# Nanobody variants against a glutaredoxin domain-containing protein

The target is a glutaredoxin domain-containing protein from Mycobacteriales.

Target sequence: MTITLYTQPGCGGCIFAAKDLRRTGVPFTERNVRADEAAAETVQRLYQEHRDPGVVPETPVIVIDGQVFFGAVELHAYLRELGRESAA

Starting nanobody, numbered sequentially: QVQLQESGGGLVQPGGSLRLSCAASGFPFHLYAMSWVRQAPGEGREWVSSIDFLGRLTYYADSVKGRFTIARDNVKNTLYLLMDSLKSDDTAVYYCARDDGGYDRTSFDYWGQGTQVTVSS

Co-folded model of the target and the binder:
């Protein structure tokens, strides 16, 4: 399982997403879009590829094994689904 | 309310084996990494082992690696520690701990009451 979390300073959703990921015990890479131009370009590209034109890119963005999640709420829902499947 | 209940401790000879269990309730167990932490008399707490929320990734302190196995059962909401090749240095109270999403291995928000493991000849 490969996880990348795209963040920026002052991002409340980024704090929730990071804590949610740390709570799972799975390691992840954090990329700060304000300090890393390639990370910023990646977030913009992911929005262009997956969201409607005119949607303003926001952080956090989470990539898990090639799947893309926009925001902490989508991330949490996915983690809940994985946990439920492991308890089945 | 969150509850963690350890069991399976006891007196064992050097080279022996024990299996510890931790029954969890009051929270969605399958969303949390879980850990074993031990404390010998007169010493600080020592992280022993951790397991991810799915039971796929396991981590061990160097002092126990190759001898201890952490496991979990997300159907029964139970955490395990299989201890083999026990040594006198393994004598401690063993605690089950829930990860709170902090930055280090001592960042736990709930602990059990512990189970005593005593290794003596």
């Amino acid at each position: 399982m490969t996880i990348t979390l795209y963040t920026q300073p002052g991002c409340g959703g980024c704090i929730f997403a990071a804590k949610d990921l740390r709570r799972t015990g799975v390691p992840f890479t954090e990329r700060n879009v304000r300090a890393d131009e390639a990370a910023a370009e990646t977030v913009q590209r992911l929005y262009q590829e997956h969201r409607d034109p005119g949607v303003v890119p926001e952080t956090p963005v989470i990539v898990i094994d090639g799947q893309v999640f926009f925001g902490a709420v989508e991330l949490h829902a996915y983690l809940r689904e994985l946990g439920r499947e492991s308890a089945a | 309310q969150v509850q963690l209940q350890e069991s399976g401790g006891g007196l064992v000879q050097p080279g022996g084996s024990l299996r510890l269990s931790c029954a969890a309730s009051g929270f969605p167990f399958h969303l949390y990494a879980m850990s074993w932490v031990r404390q010998a008399p007169g010493e600080g707490r020592e992280w022993v082992s951790s397991i991810d929320f799915l039971g796929r990734l396991t981590y061990y302190a160097d002092s126990v690696k190759g001898r201890f196995t952490i496991a979990r059962d997300n159907v029964k909401n139970t955490l395990y520690l299989l201890m083999d090749s026990l040594k006198s240095d393994d004598t401690a109270v063993y605690y089950c701990a829930r990860d709170d999403g902090g930055y280090d291995r001592t960042s736990f928000d709930y602990w059990g009451q512990g189970t005593q493991v005593t290794v003596s000849s």

Every structure and binding effect described here is computed, not measured.

## Round 1: R56I

The binder's R56, in CDR2, only grazes target M1. Swapping it for isoleucine is expected to reduce affinity, so the starting design remains the parent. I56 makes no lasting contact, and so small a change hardly explains the loss.

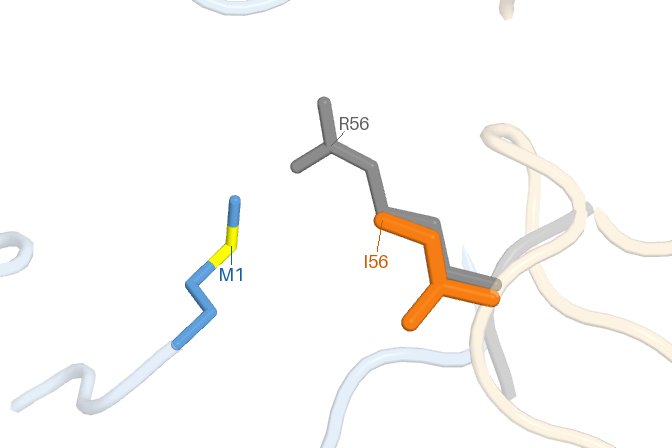
R56I beside target M1, with the old side chain gray, the new one orange and the target blue. The close-ups each come from a single predicted structure, whose polar contacts are dashed; the discussion ignores those that don't recur across predictions.

## Round 2: A33T

In CDR1, A33 shares a backbone-to-backbone hydrogen bond with target R23. Threonine is predicted to destabilize the complex severely and is dropped. No reliable binding geometry emerges; branching so near the main chain may obstruct the backbone pairing.

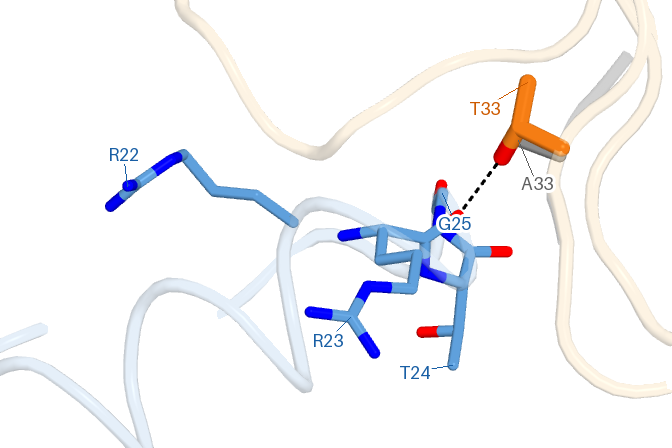
A33T with target R22, R23, T24 and G25.

## Round 3: G101Q

The backbone of G101, in CDR3, hydrogen-bonds to target R22. With glutamine here, the nanobody is expected to be a much weaker binder, and the parent stays. Its placement is uncertain, but the loop may need glycine's compactness or backbone freedom.

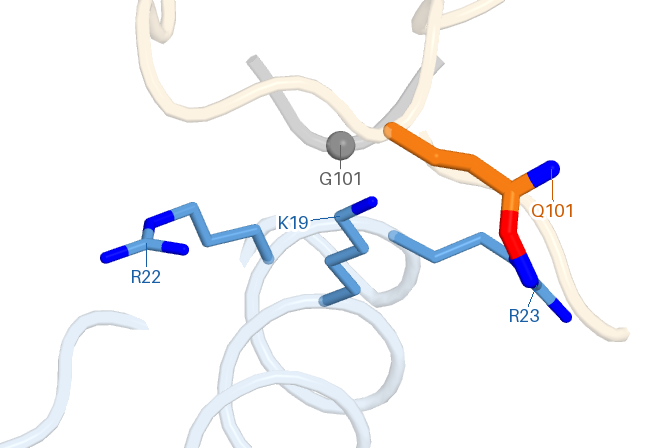
G101Q near target K19, R22 and R23.

## Round 4: H30G+Y103E

H30 in CDR1 rests against target G83, and Y103 in CDR3 against target R22. The pair of swaps is expected to enhance affinity, making this variant the parent.

G30 only brushes G83, E103 keeps the R22 contact, and binder L31 now reaches target L79. Glutamate plausibly complements the arginine's charge, while glycine may let CDR1 settle differently, though their contributions cannot be separated.

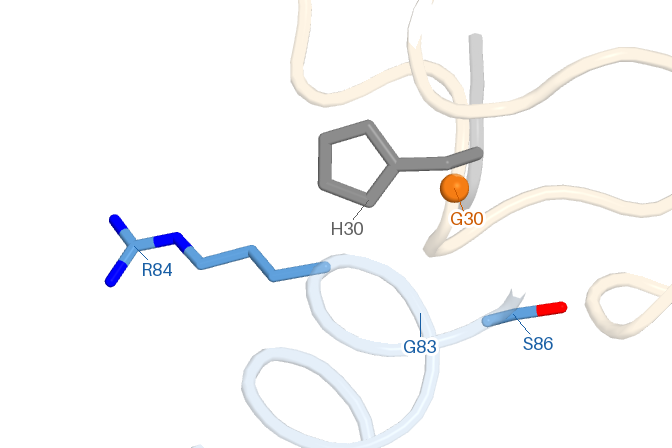
H30G beside target G83, R84 and S86.

## Round 5: F53T+E103D

F53, in CDR2, bonds to the backbone of target T24 and nestles among target T24, V26, L79 and L82. Binder E103 lies against target R22. A large drop in affinity is predicted, and neither swap is kept. The variant cannot be placed reliably. Threonine probably underfills the hydrophobic patch, although aspartate's shorter reach could also matter.

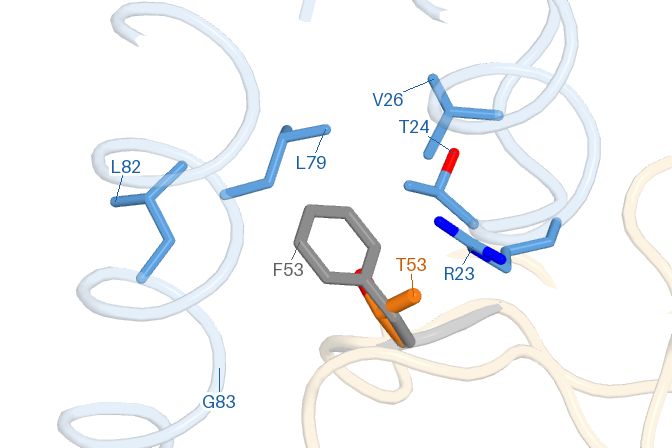
F53T laid onto the parent's pose, among target T24, V26, L79 and L82.

## Round 6: A33Q+D52N

Binder A33 pairs with the backbone of target R23, while D52 in CDR2 contacts target G25 and V26. These swaps are predicted to destabilize the complex greatly, leaving the parent in place.

Q33 keeps the backbone bond and touches G25, but N52 loses V26. Binder G102 gains a backbone bond to target R22, while binder L57, Y59 and E103 lose their contacts. This suggests a shifted interface, with either swap possibly responsible.

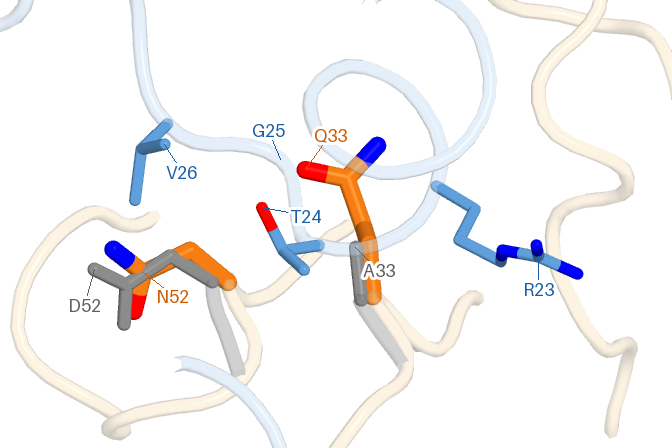
A33Q+D52N along target R23, T24, G25 and V26.

## Round 7: L31T+Y32D+F53I

In CDR1, L31 contacts target L79 and R80, and Y32 leans on target R23; binder F53 occupies the hydrophobic patch. The variant is expected to be a far weaker binder and is set aside. It has no dependable modelled arrangement, perhaps because all three packing side chains shrink together.

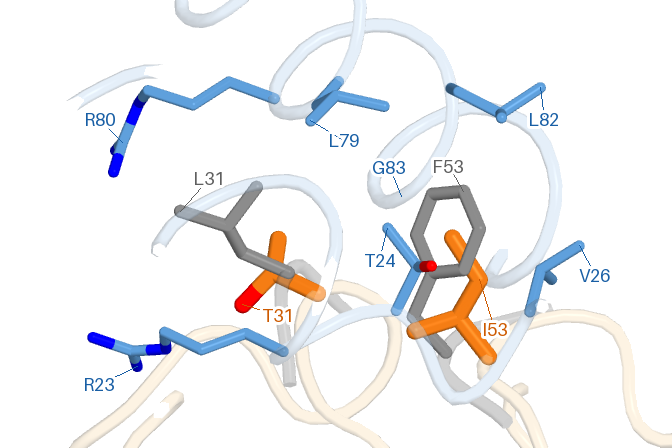
L31T+F53I with target T24, V26, L79, R80 and L82.

## Round 8: F53L+G101E+G102V

Binder F53 sits against target V26, L79 and L82, while binder G101 bonds to target R22 and G102 skims it. Predicted affinity falls sharply, so the parent stands. The new contacts are unresolved; losing the aromatic ring, stiffening CDR3, or both could be the cause.

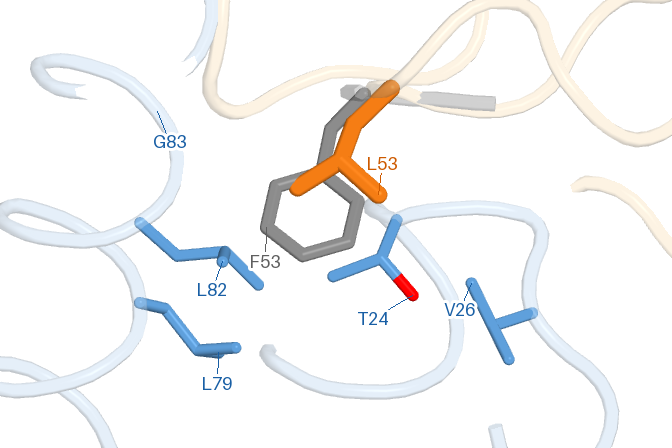
F53L among target T24, V26, L79 and L82.

## Round 9: L31D+G101Q

Binder L31 lies against target L79 and R80, and binder G101 bonds to target R22. The combination is predicted to be strongly destabilizing and is discarded. No trustworthy complex results. G101Q was already damaging alone, so the effect of a charge at position 31 remains unclear.

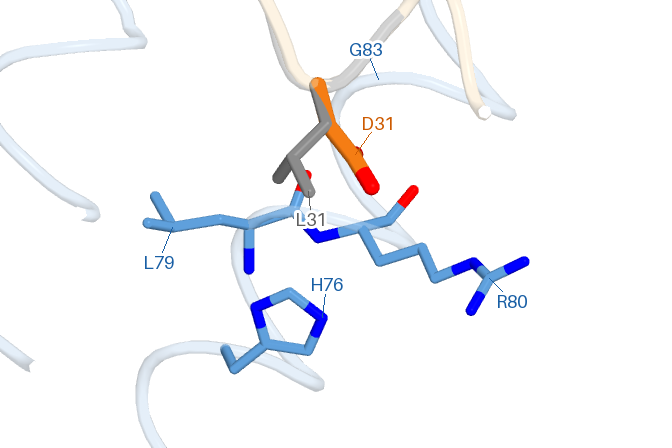
L31D laid onto the parent's pose, near target H76, L79 and R80.

## Round 10: D52N+F53L+D99G

Binder D52 and F53 cover target T24 to V26, with F53 extending to L79 and L82. D99, in CDR3, lightly touches target R22 and R23. The swaps are expected to reduce affinity greatly and are not retained. Although the geometry is uncertain, D52N and F53L both appeared in earlier poor variants, casting suspicion on CDR2.

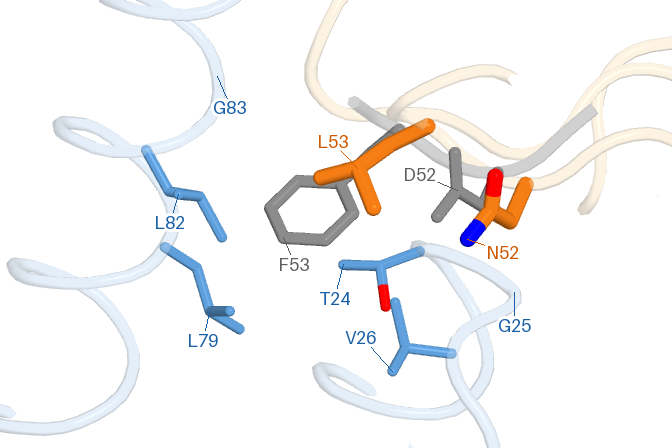
D52N+F53L with target T24, G25, V26, L79 and L82.

## Round 11: F53Y

This swap adds a hydroxyl to the binder ring that meets target T24, V26, L79 and L82. A much weaker binder is expected, and phenylalanine stays. No convincing pose is found, possibly because the patch offers the hydroxyl neither room nor a polar partner.

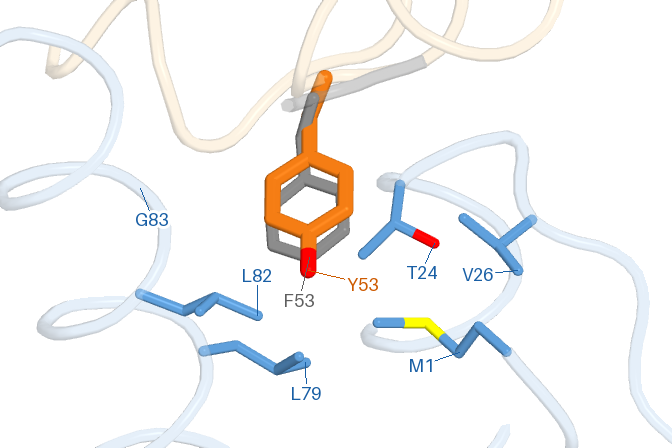
F53Y among target M1, T24, V26, L79 and L82.

## Round 12: D99G

Binder D99 makes only glancing contact with target R22 and R23. Glycine leaves predicted affinity essentially unchanged, and the parent is kept. G99 has no persistent contact. The aspartate thus seems dispensable, which points further to the CDR2 swaps in round 10.

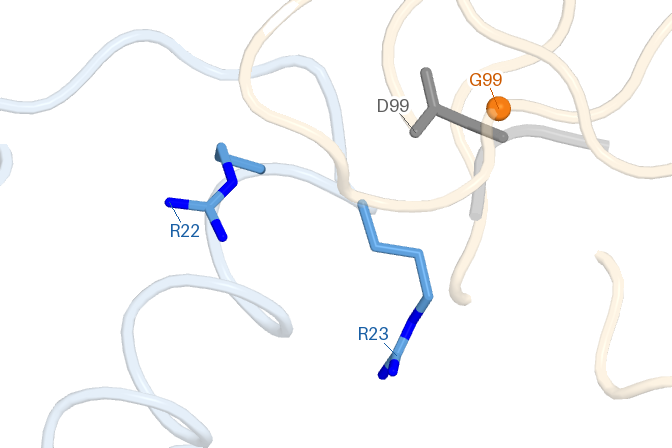
D99G near target R22 and R23.

## Round 13: L54H

L54, in CDR2, presses against target L82. Histidine is predicted to destabilize the complex markedly and is rejected.

H54 merely grazes target L82, E85 and A87. Binder F53 gains target G83 and binder G102 bonds to target R22, but binder Y59 and E103 lose their contacts. A polar ring is probably a poor substitute for leucine's hydrophobic packing.

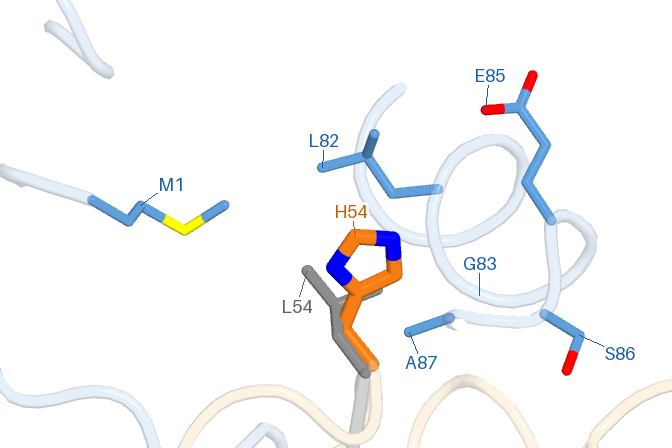
L54H beside target L82, E85 and A87.

## Round 14: G30D

Binder G30 scarcely reaches target G83. Aspartate is expected to enhance affinity, and this variant becomes the parent.

D30 packs against G83, and binder G102 gains a backbone bond to target R22, although binder F53 loses target L79 and binder E103 loses R22. The acid may restore packing while suiting the positive charge of nearby target R80 and R84.

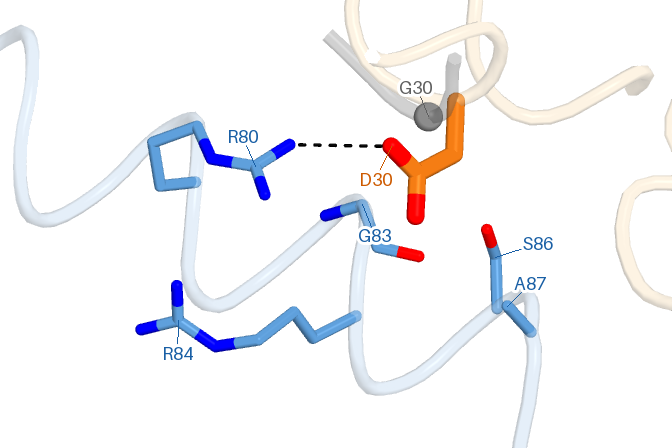
G30D with target R80, G83 and R84.

## Round 15: P28Q+G101R

P28, in CDR1, has no stable target contact, whereas binder G101 bonds to target R22. The variant is expected to bind far more weakly and goes no further.

Q28 brushes target R80. R101 meets target G25 instead of R22, and binder G102 and Y59 lose their hydrogen bonds, though F53 regains target L79. Replacing G101 again seems the likelier cause.

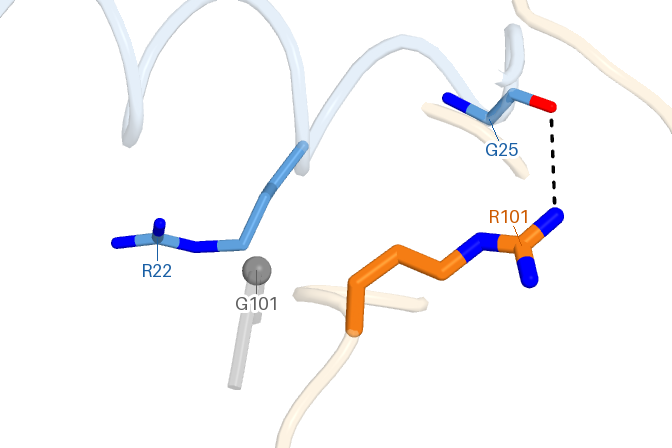
G101R near target R22 and G25, with the parent laid onto the new pose.

## Round 16: A33Q+D99N

Binder A33 bonds to the backbone of target R23, and binder D99 skims target R22 and R23. The complex is predicted to be about as stable as before, so the parent is unchanged.

Q33 preserves the bond and adds target G25, N99 grazes R23, and binder F53 gains target G83. Position 33 apparently tolerates length better than threonine's branching, making D52N the likelier liability in round 6.

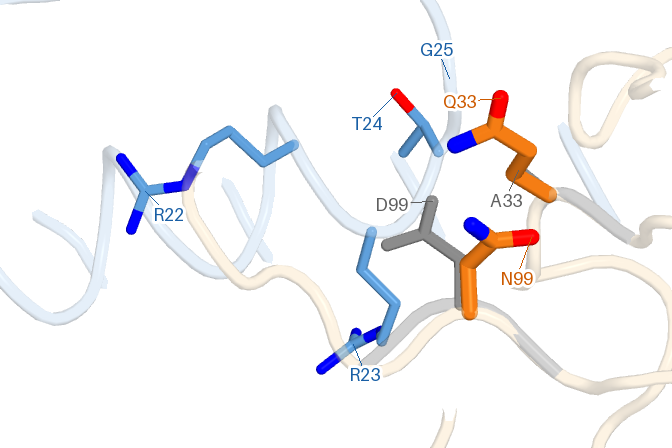
A33Q+D99N along target R22, R23, T24 and G25.

## Round 17: P28Q+D30E+F53H

Binder P28 lacks a steady partner, D30 touches target G83, and F53 engages target T24, V26 and L82. Together the swaps are expected to reduce affinity steeply, and none is kept. With no reliable structure to inspect, the best guess is that histidine is too polar for the hydrophobic patch.

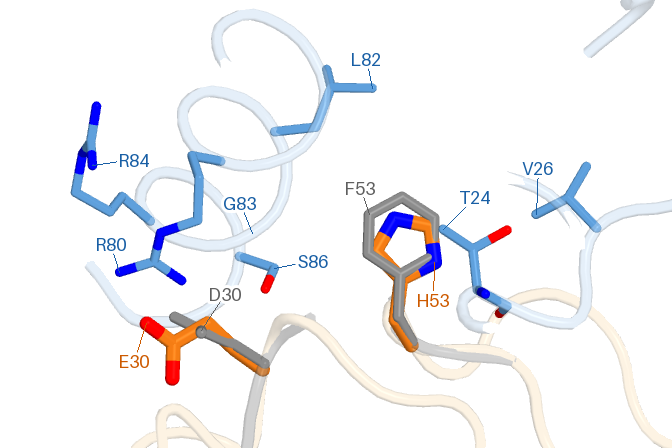
D30E+F53H laid onto the parent's pose, with target T24, V26, L82 and G83.

## Round 18: L57N+D99H+G102E

L57, in CDR2, contacts target V26. Binder D99 brushes target R22 and R23, and the backbone of binder G102 bonds to R22. These swaps are predicted to stabilize the complex and are carried forward.

E102 forms a salt bridge with target K19, while N57 and H99 only graze target P27 and R23, respectively. Binder L31 gains a backbone bond to R23, binder A33 and F53 pick up target T24 and L79, and binder Y59 loses its bond to target G25. The salt bridge is a plausible contributor, but no variant isolates it.

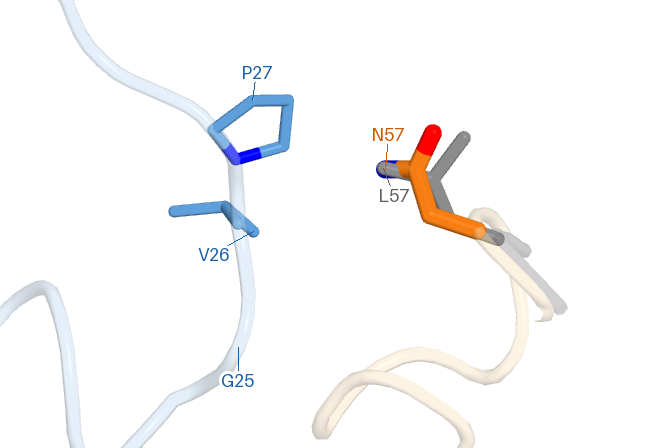
L57N beside target G25, V26 and P27.

## What the predictions favor

The best design is that of round 18, which carries H30D+L57N+D99H+G102E+Y103E. Its interface is modelled with confidence, and it is expected to be a much stronger binder than the start.

Final sequence: QVQLQESGGGLVQPGGSLRLSCAASGFPFDLYAMSWVRQAPGEGREWVSSIDFLGRNTYYADSVKGRFTIARDNVKNTLYLLMDSLKSDDTAVYYCARHDGEEDRTSFDYWGQGTQVTVSS

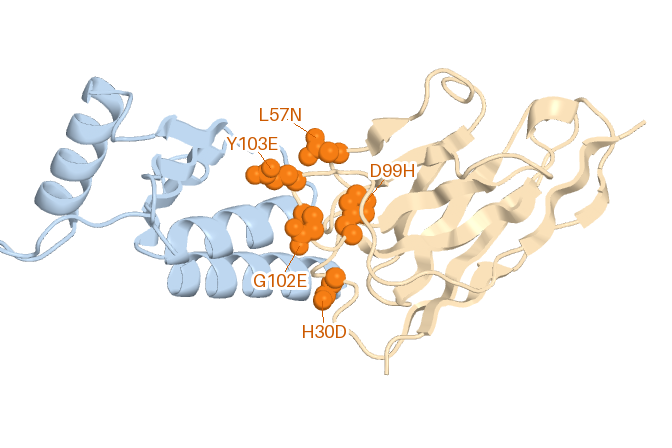
The final complex, with the target pale blue, the binder pale orange and side chains that differ from the start as orange spheres.

The predictions favor a hydrophobic center in CDR2: F53 against target T24, V26, L79 and L82, and L54 against L82, with aspartate apparently preferred at neighboring position 52. Backbone bonds from binder L31, A33, F53 and G101 hold the target's R22 to T24 stretch. The side chains of binder L31 and Y32 cover target R80 and R23, while framework N74 and V75, never varied, meet target S86 and A87.

Around this center, the target's basic residues seem to suit acidic partners: binder D30 on the helix bearing R80 and R84, E102 opposite K19, and E103 against R22. Only the gain from D30 is seen in isolation. Binder position 99 appears permissive.

The predictions disfavor replacing binder F53, even with tyrosine, or giving G101 any of the side chains tried. They also argue against threonine at binder position 33, histidine at 54 and isoleucine at 56.